Substitutions in a minibinder against a DUF1659 protein

The target is a DUF1659 domain-containing protein from Clostridiaceae bacterium 14S0207: MAIENVVIKTKLKIEYTDGYNEKTGEEIIKTRDYGNIKASAKNEDLYDVAHAMSSVMAAPTHGYLRCDESELLKGDE

The starting design is an 82-residue minibinder: MSKQEKVRNALLYIFILLKLNGGEALSEDIKERIIKKYDISDSKFDIYLIILMAGGIDPKFSNQKDIVKKIRKDIKKDFFNQ

The predicted pose of the binder on its target:
């Protein structure tokens, strides 16, 4: 085995409605991004946190994303 | 109280307490008291603290006026014996 995948950053994102296009009536969707989440954070905990946060947000929310950024590393040769 | 209500109320409690504490980090003793009060995990608390301390979130309280009022009263009782 030569190449490893190492998670180096984890973000939580919450998608929400930021208004409507006046001409088309289409929803304008944006995200709120929360960095510095530990890569070891469990998905159940992130979901519960995101769901609780969405319940106190004024804007309607549409989904919760866990975004991991990984480095590809070659093992010692 | 439902699991989701506990997690939501913990969020509001931590948010309000941080505002009252001038945005300074909460002590381990305070963390343990909140964890016990709302029956949330250490990891949920730590995630909340990261998000709220970073200033990336200021949850808007649209129709949570009554809950916020109760939580402010609970905080005064819990930390100021009033």
């Amino acid at each position: 085995m030569a190449i490893e995948n190492v998670v180096i950053k984890t973000k939580l994102k919450i998608e929400y409605t930021d208004g409507y296009n006046e001409k088309t009536g289409e929803e304008i969707i944006k995200t709120r991004d929360y960095g510095n989440i530990k890569a070891s954070a469990k998905n159940e905990d992130l979901y519960d946190v995101a769901h609780a946060m969405s319940s106190v947000m004024a804007a309607p929310t549409h989904g919760y994303l866990r975004c991991d950024e990984s480095e590809l590393l070659k093992g010692d040769e | 109280m439902s699991k989701q209500e506990k997690v939501r109320n913990a969020l509001l409690y931590i948010f309000i307490l941080l505002k009252l504490n001038g945005g300074e980090a909460l002590s381990e003793d305070i963390k343990e008291r909140i964890i016990k009060k709302y029956d949330i995990s250490d990891s949920k608390f730590d995630i909340y603290l990261i998000i709220l301390m970073a200033g990336g979130i200021d949850p808007k309280f649209s129709n949570q006026k009554d809950i916020v009022k109760k939580i402010r009263k609970d905080i005064k009782k819990d930390f100021f014996n009033q």

The site centres on a target helix carrying nonpolar Leu46, Val49, Ala52, Met53 and Val56 beside acidic Asp45 and Asp48. Alongside it, a target strand and loop run from Arg32 through Tyr34 to Asn36 and Ile37. All structures, and the outcomes judged from their interfaces, are computed rather than measured.

Each variant is compared with its parent, the best design so far. Below, target residues are identified as such, and all others belong to the binder.

1. Ile50Thr changes a helix 3 residue that rests on target Asn36. Predicted binding after the substitution is much stronger, and this variant becomes the parent. Thr50 touches both target Asn36 and Ile37, while Leu11 reaches target Val49 and Gln4 hydrogen-bonds to the backbone of target His51. A smaller, more polar side chain may sit better against this loop.

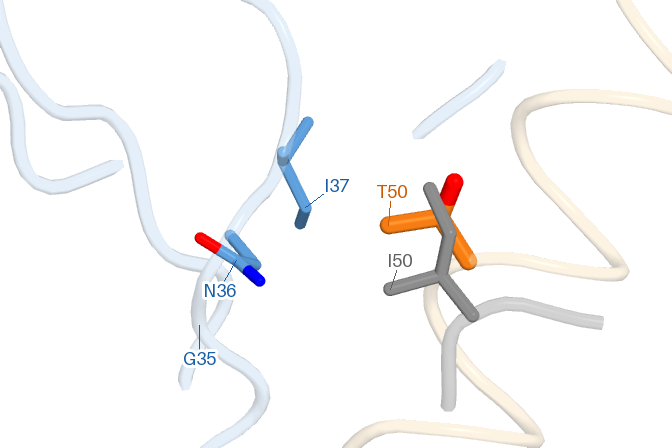
Ile50Thr beside target Gly35, Asn36 and Ile37, with the old side chain gray, the new one orange and target residues blue. The close-ups each come from a single predicted structure, whose polar contacts are dashed; the description keeps to bonds found in a majority of the models.

2. Ser62Ile alters a loop residue whose backbone hydrogen-bonds to that of target Val56. After the change, the modelled affinity is lower. Ile62 loses the bond and only grazes the valine, perhaps because a branched side chain disfavors the required loop shape.

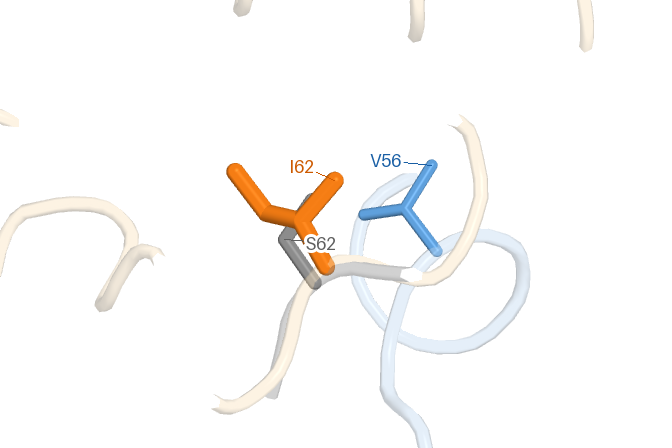
Ser62Ile beside target Val56.

3. Arg8Lys/Leu11Phe/Gln64Phe replaces two neighbors of target Val56, Arg8 in helix 1 and Gln64 in the loop, plus a leucine lying against target Val49 and Met53. In the model, the combination appears to compromise binding severely. Phe64 still meets target Val56, but Lys8 leaves it, and Phe11 retains only target Met53. Looser helix 1 packing is plausible, although no single substitution can be blamed.

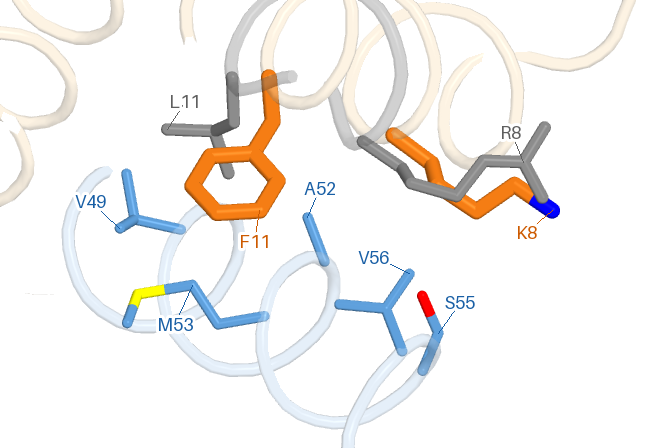
Leu11Phe and Arg8Lys with target Val49, Ala52, Met53, Ser55 and Val56.

4. Phe61Leu shrinks a loop residue that touches target Tyr16, Arg32 and Met57 and shares backbone hydrogen bonds with target Met57 and Ala58. Computed binding is about the same, and the parent is kept. Leu61 exchanges those contacts for one with target Val56. The contacts do not explain why this costs so little.

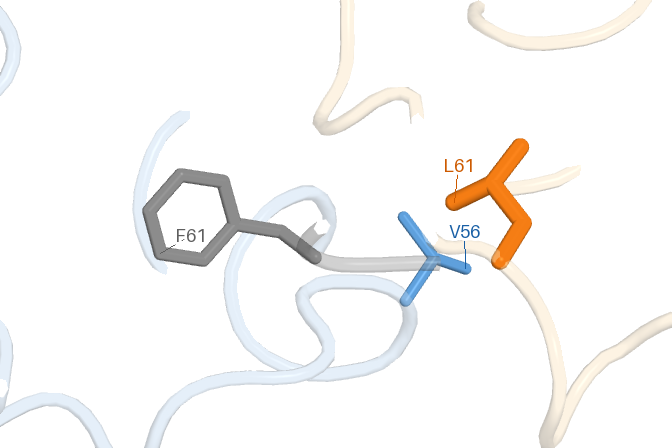
Phe61Leu near target Val56, with the parent laid onto the new pose.

5. Arg8Tyr/Thr50Asn/Gly56Asp changes the arginine on target Val56, the threonine on target Asn36 and Ile37, and a loop glycine that brushes target Tyr34 and Met53. The predicted affinity afterward is far lower. The binder cannot be placed reliably, so the cause remains unresolved.

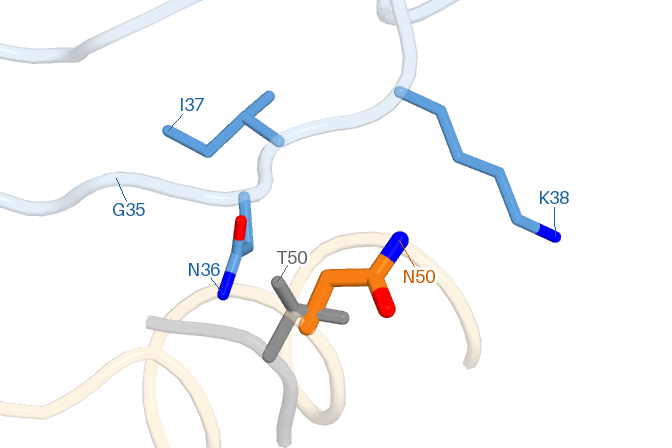
Thr50Asn with target Gly35, Asn36, Ile37 and Lys38.

6. Asp58Trp replaces a loop aspartate that forms a salt bridge with target Arg32. By the calculation, it appears to weaken binding greatly. Trp58 lies against target Val56 instead, and Phe61 loses its backbone bond to target Ala58. The lost charge pair and a loop displaced by the bulky ring probably both contribute.

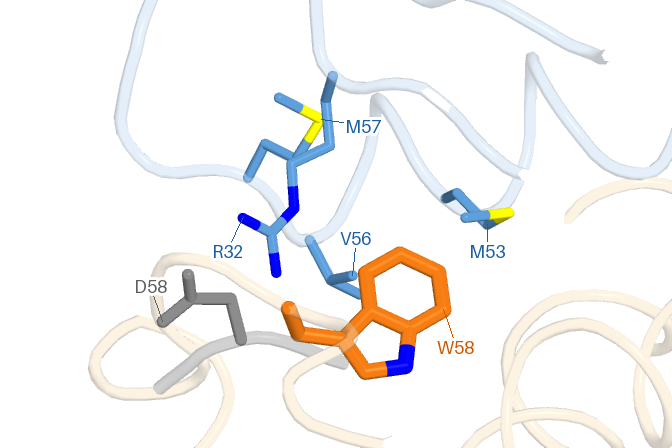
Asp58Trp with target Arg32, Met53, Val56 and Met57.

7. Ala54Lys/Gly56Asn/Ile57Leu alters the end of helix 3 and the following loop, where Ala54 meets target Tyr34, Ile57 meets target Met53, and Gly56 skims both. Binding is expected to be much weaker. Asn56 settles on target Tyr34, but Lys54 and Leu57 make only glancing contacts, and the Gly55 backbone loses its hydrogen bond to target Arg32. Together, the new shapes may distort this turn.

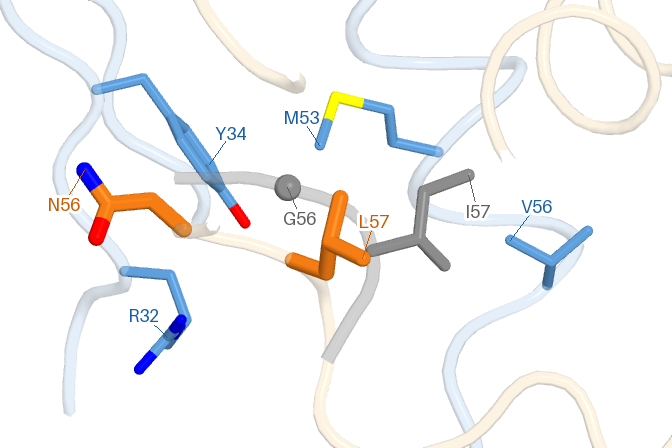
Ile57Leu and Gly56Asn with target Arg32, Tyr34, Met53 and Val56.

8. Arg8Lys/Ser62Ile/Asn63Lys changes residues around target Val56, which Arg8 touches and the other two hold through backbone hydrogen bonds. After these substitutions, the computed affinity is far lower. Lys8 keeps its contact and Lys63 keeps its bond while adding packing, but Ile62 loses its bond and Ile57 leaves target Met53. Ser62Ile, unfavorable alone, probably accounts for part of the decline.

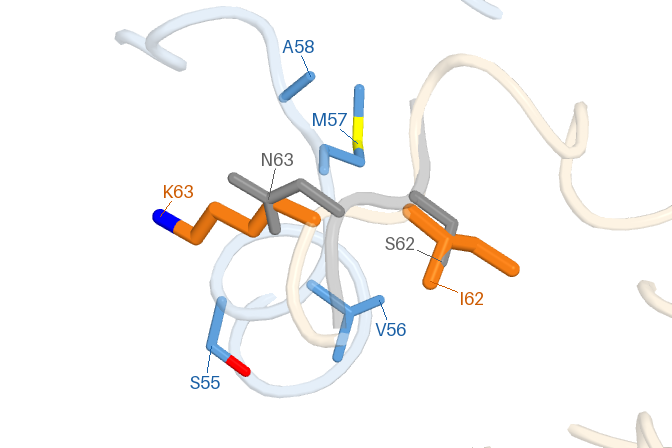
Asn63Lys and Ser62Ile with target Ser55, Val56, Met57 and Ala58.

9. Asp29Lys reverses a charge in helix 2, at a position with no persistent target contact. In the prediction, it appears to be neutral, and it is not carried forward. Lys29 likewise finds no lasting partner, which probably explains the indifference.

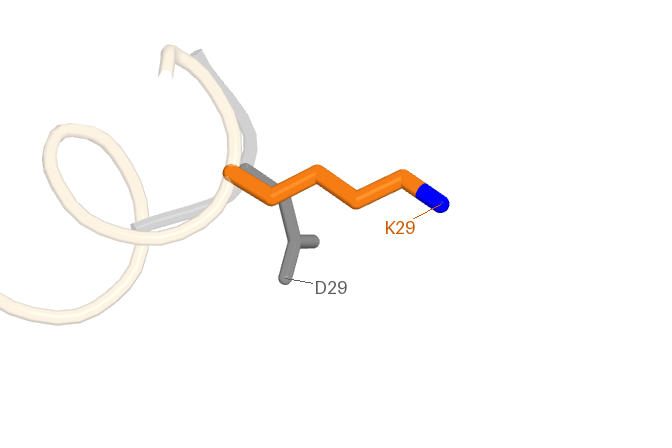
Asp29Lys, with no target residue near enough to draw.

10. Arg8Tyr, now alone, replaces the arginine lying against target Val56. Modelled binding after the substitution is much weaker. Tyr8 still touches the valine, but Leu11 loses target Val49 and Met53. The rigid ring may shift helix 1 off the nonpolar patch, a cost that a new salt bridge from Asp46 to target Lys38 seemingly cannot repay.

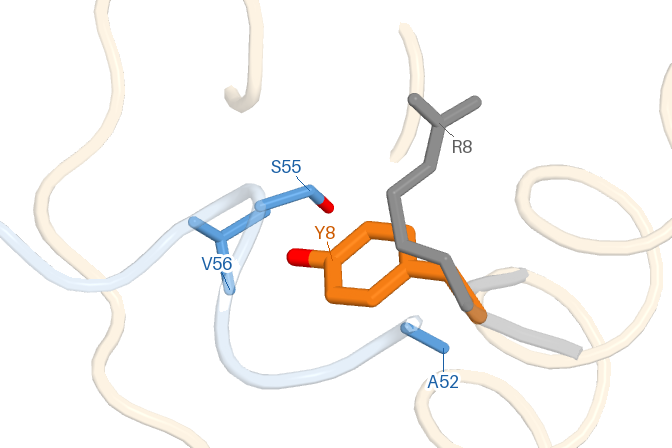
Arg8Tyr with target Ala52, Ser55 and Val56.

11. Lys3Tyr/Arg8His/Ile51Val replaces a lysine salt-bridged to target Glu44 and Asp48, the arginine on target Val56, and a helix 3 isoleucine nestled against target Tyr34, Ile37 and Val49. The expected affinity is far lower. No dependable bound arrangement emerges. Lost charge pairing and reduced nonpolar bulk are both possible causes.

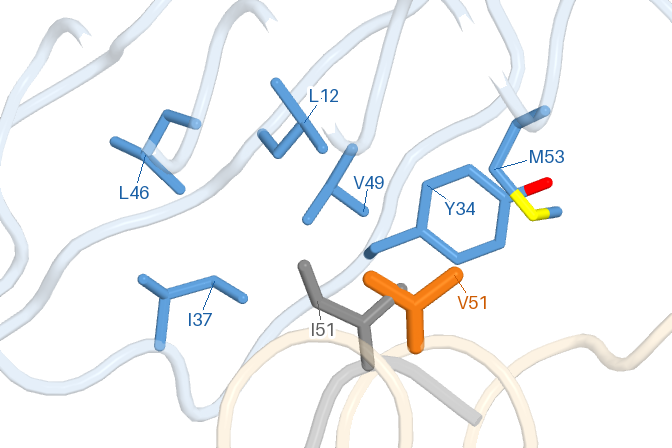
Ile51Val with target Leu12, Tyr34, Ile37, Leu46, Val49 and Met53.

12. Gly56Glu adds a long acidic side chain where glycine lightly touches target Tyr34 and Met53. In the model, it appears to compromise binding. Glu56 only grazes target Asp33, and Ala54 loses target Tyr34. Repulsion between the acids, or reduced loop flexibility, may be responsible.

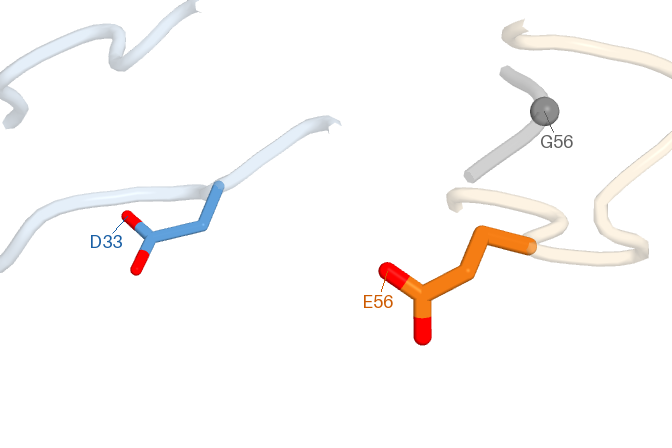
Gly56Glu near target Asp33, with the parent laid onto the new pose.

13. Ile47Asn puts an amide at a helix 3 position that contacts target Ala41 and Asp45. Predicted binding is much weaker, and no trustworthy placement is found. Because this position lies near target Leu46 and Val49, asparagine may give up water without gaining hydrogen-bond partners.

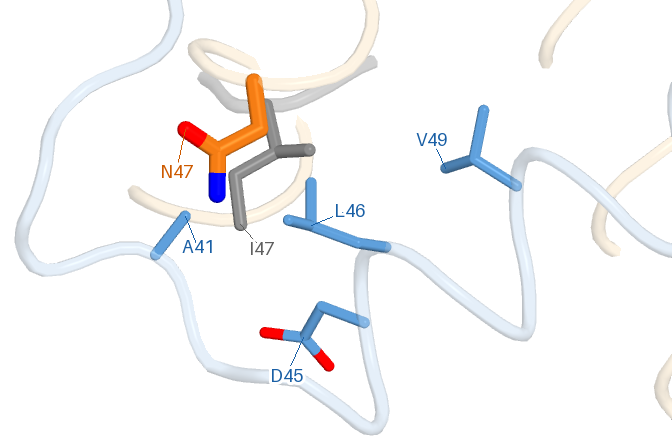
Ile47Asn with target Ala41, Asp45, Leu46 and Val49.

14. Lys44Met removes the charge from a helix 3 residue lying along target Asp45. After the substitution, the computed affinity is lower. Met44 touches target Asp45 and Asp48, while Val7 loses target Ala52 and Leu11 loses target Val49. A neutral chain probably complements this acidic patch less well.

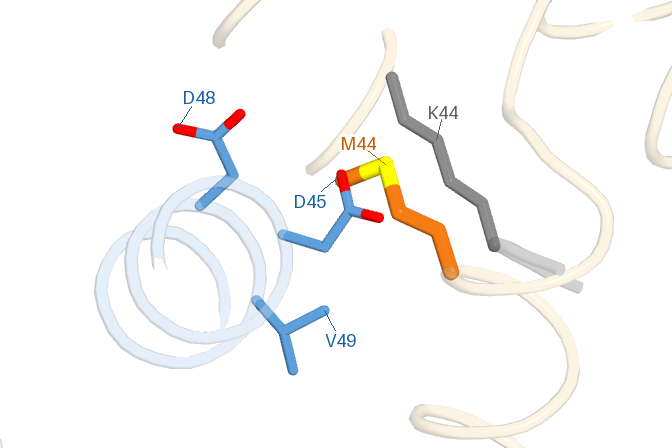
Lys44Met with target Asp45, Asp48 and Val49.

15. Lys44Tyr places an aromatic ring at the same position beside target Asp45. By the calculation, it appears to impair binding severely. The binder's placement becomes uncertain, so contacts offer no explanation, but rigid bulk may compound the loss of charge.

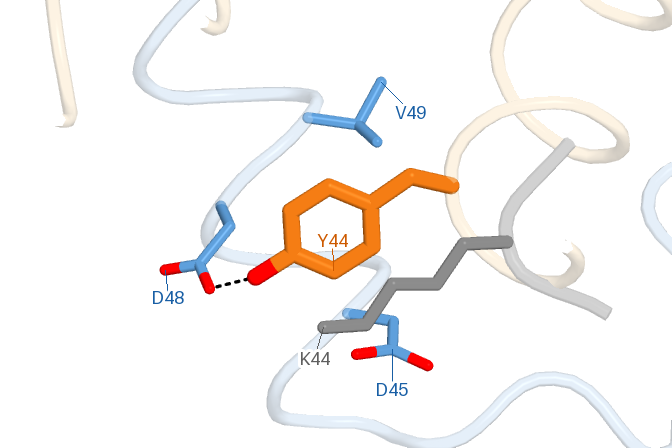
Lys44Tyr with target Asp45, Asp48 and Val49.

16. Lys3Ala/Val7Met/Gly56Ser changes the lysine paired with target Glu44 and Asp48, a helix 1 valine on target Asp48 and Ala52, and the glycine near target Tyr34 and Met53. Binding afterward is predicted to be stronger, and this variant becomes the parent. Ala3 has no stable contact, Met7 lies across target Asp48 and Val49, and Ser56 rests on target Tyr34. Leu12 also reaches target Val56, and Ser43 hydrogen-bonds to target Asp45. Better packing may outweigh the lost salt bridges, but the credit belongs to the combination.

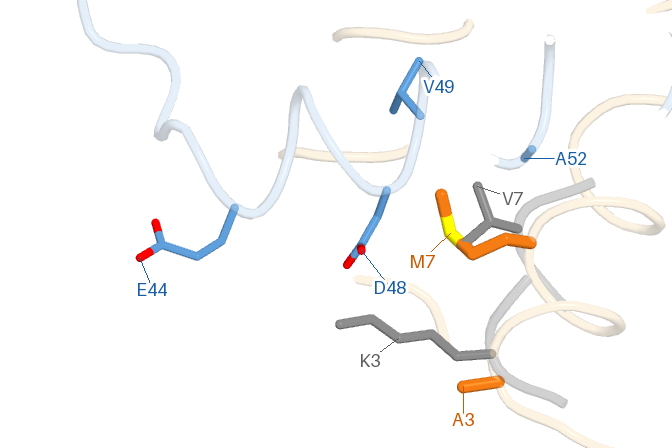
Val7Met and Lys3Ala with target Glu44, Asp48, Val49 and Ala52.

17. Leu11Glu/Ser43Asp/Lys44Arg replaces the leucine on target Met53, the serine bonded to target Asp45, and the lysine now salt-bridged to target Asp48. After these changes, the modelled affinity is far lower, with no reliable bound structure. Carboxylates facing a nonpolar patch and an acidic one are likely liabilities, though neither is tested alone.

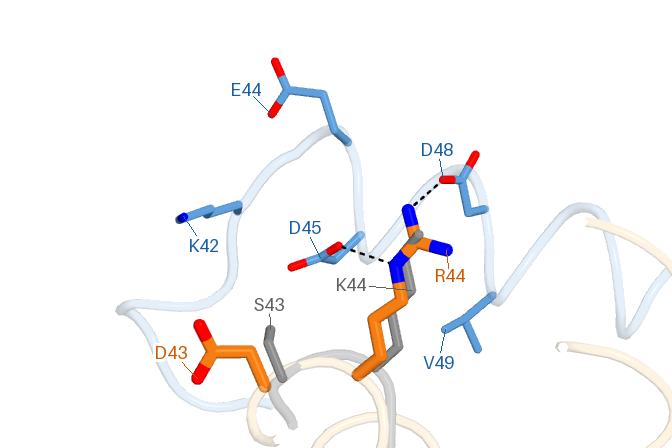
Lys44Arg and Ser43Asp with target Lys42, Glu44, Asp45, Asp48 and Val49.

The best design is variant 16, which carries Lys3Ala/Val7Met/Ile50Thr/Gly56Ser and is predicted to bind much more strongly than the start, through a confidently modelled interface: MSAQEKMRNALLYIFILLKLNGGEALSEDIKERIIKKYDISDSKFDIYLTILMAGSIDPKFSNQKDIVKKIRKDIKKDFFNQ

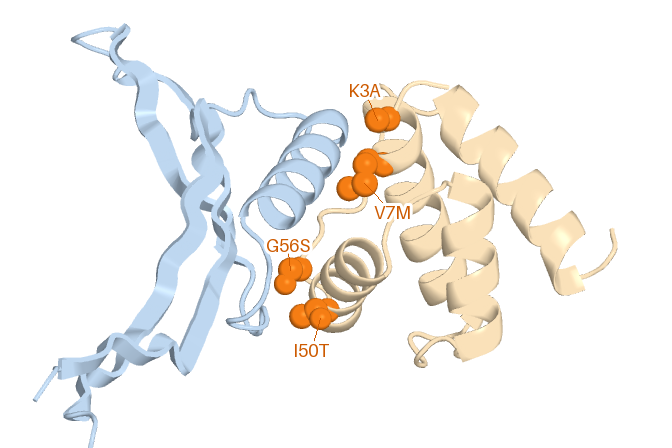
The final complex, with the target pale blue, the binder pale orange and side chains that differ from the start as orange spheres.

Against this target, the predictions favor a nonpolar core with suitably polar edges. In helix 1, Met7, Leu11 and Leu12 cover target Val49, Met53 and Val56, while Ile47, Tyr48, Ile51 and Ile57 extend the core across the target helix to target Tyr34 and Ile37. At the edges, they favor threonine over isoleucine at position 50 beside target Asn36, and a positive Lys44 facing target Asp45 and Asp48, accompanied by the hydrogen bond from Ser43. They also favor keeping Arg8, Asp58 and Ser62. Position 56 accommodates small glycine or serine, although serine, like Ala3 and Met7, is supported only in combination.

The predictions disfavor aromatic rings at positions 8, 44 and 58, a polar amide at 47, glutamate at 56 and branched isoleucine at 62. Acids at 11 and 43 are also suspect, on less direct evidence.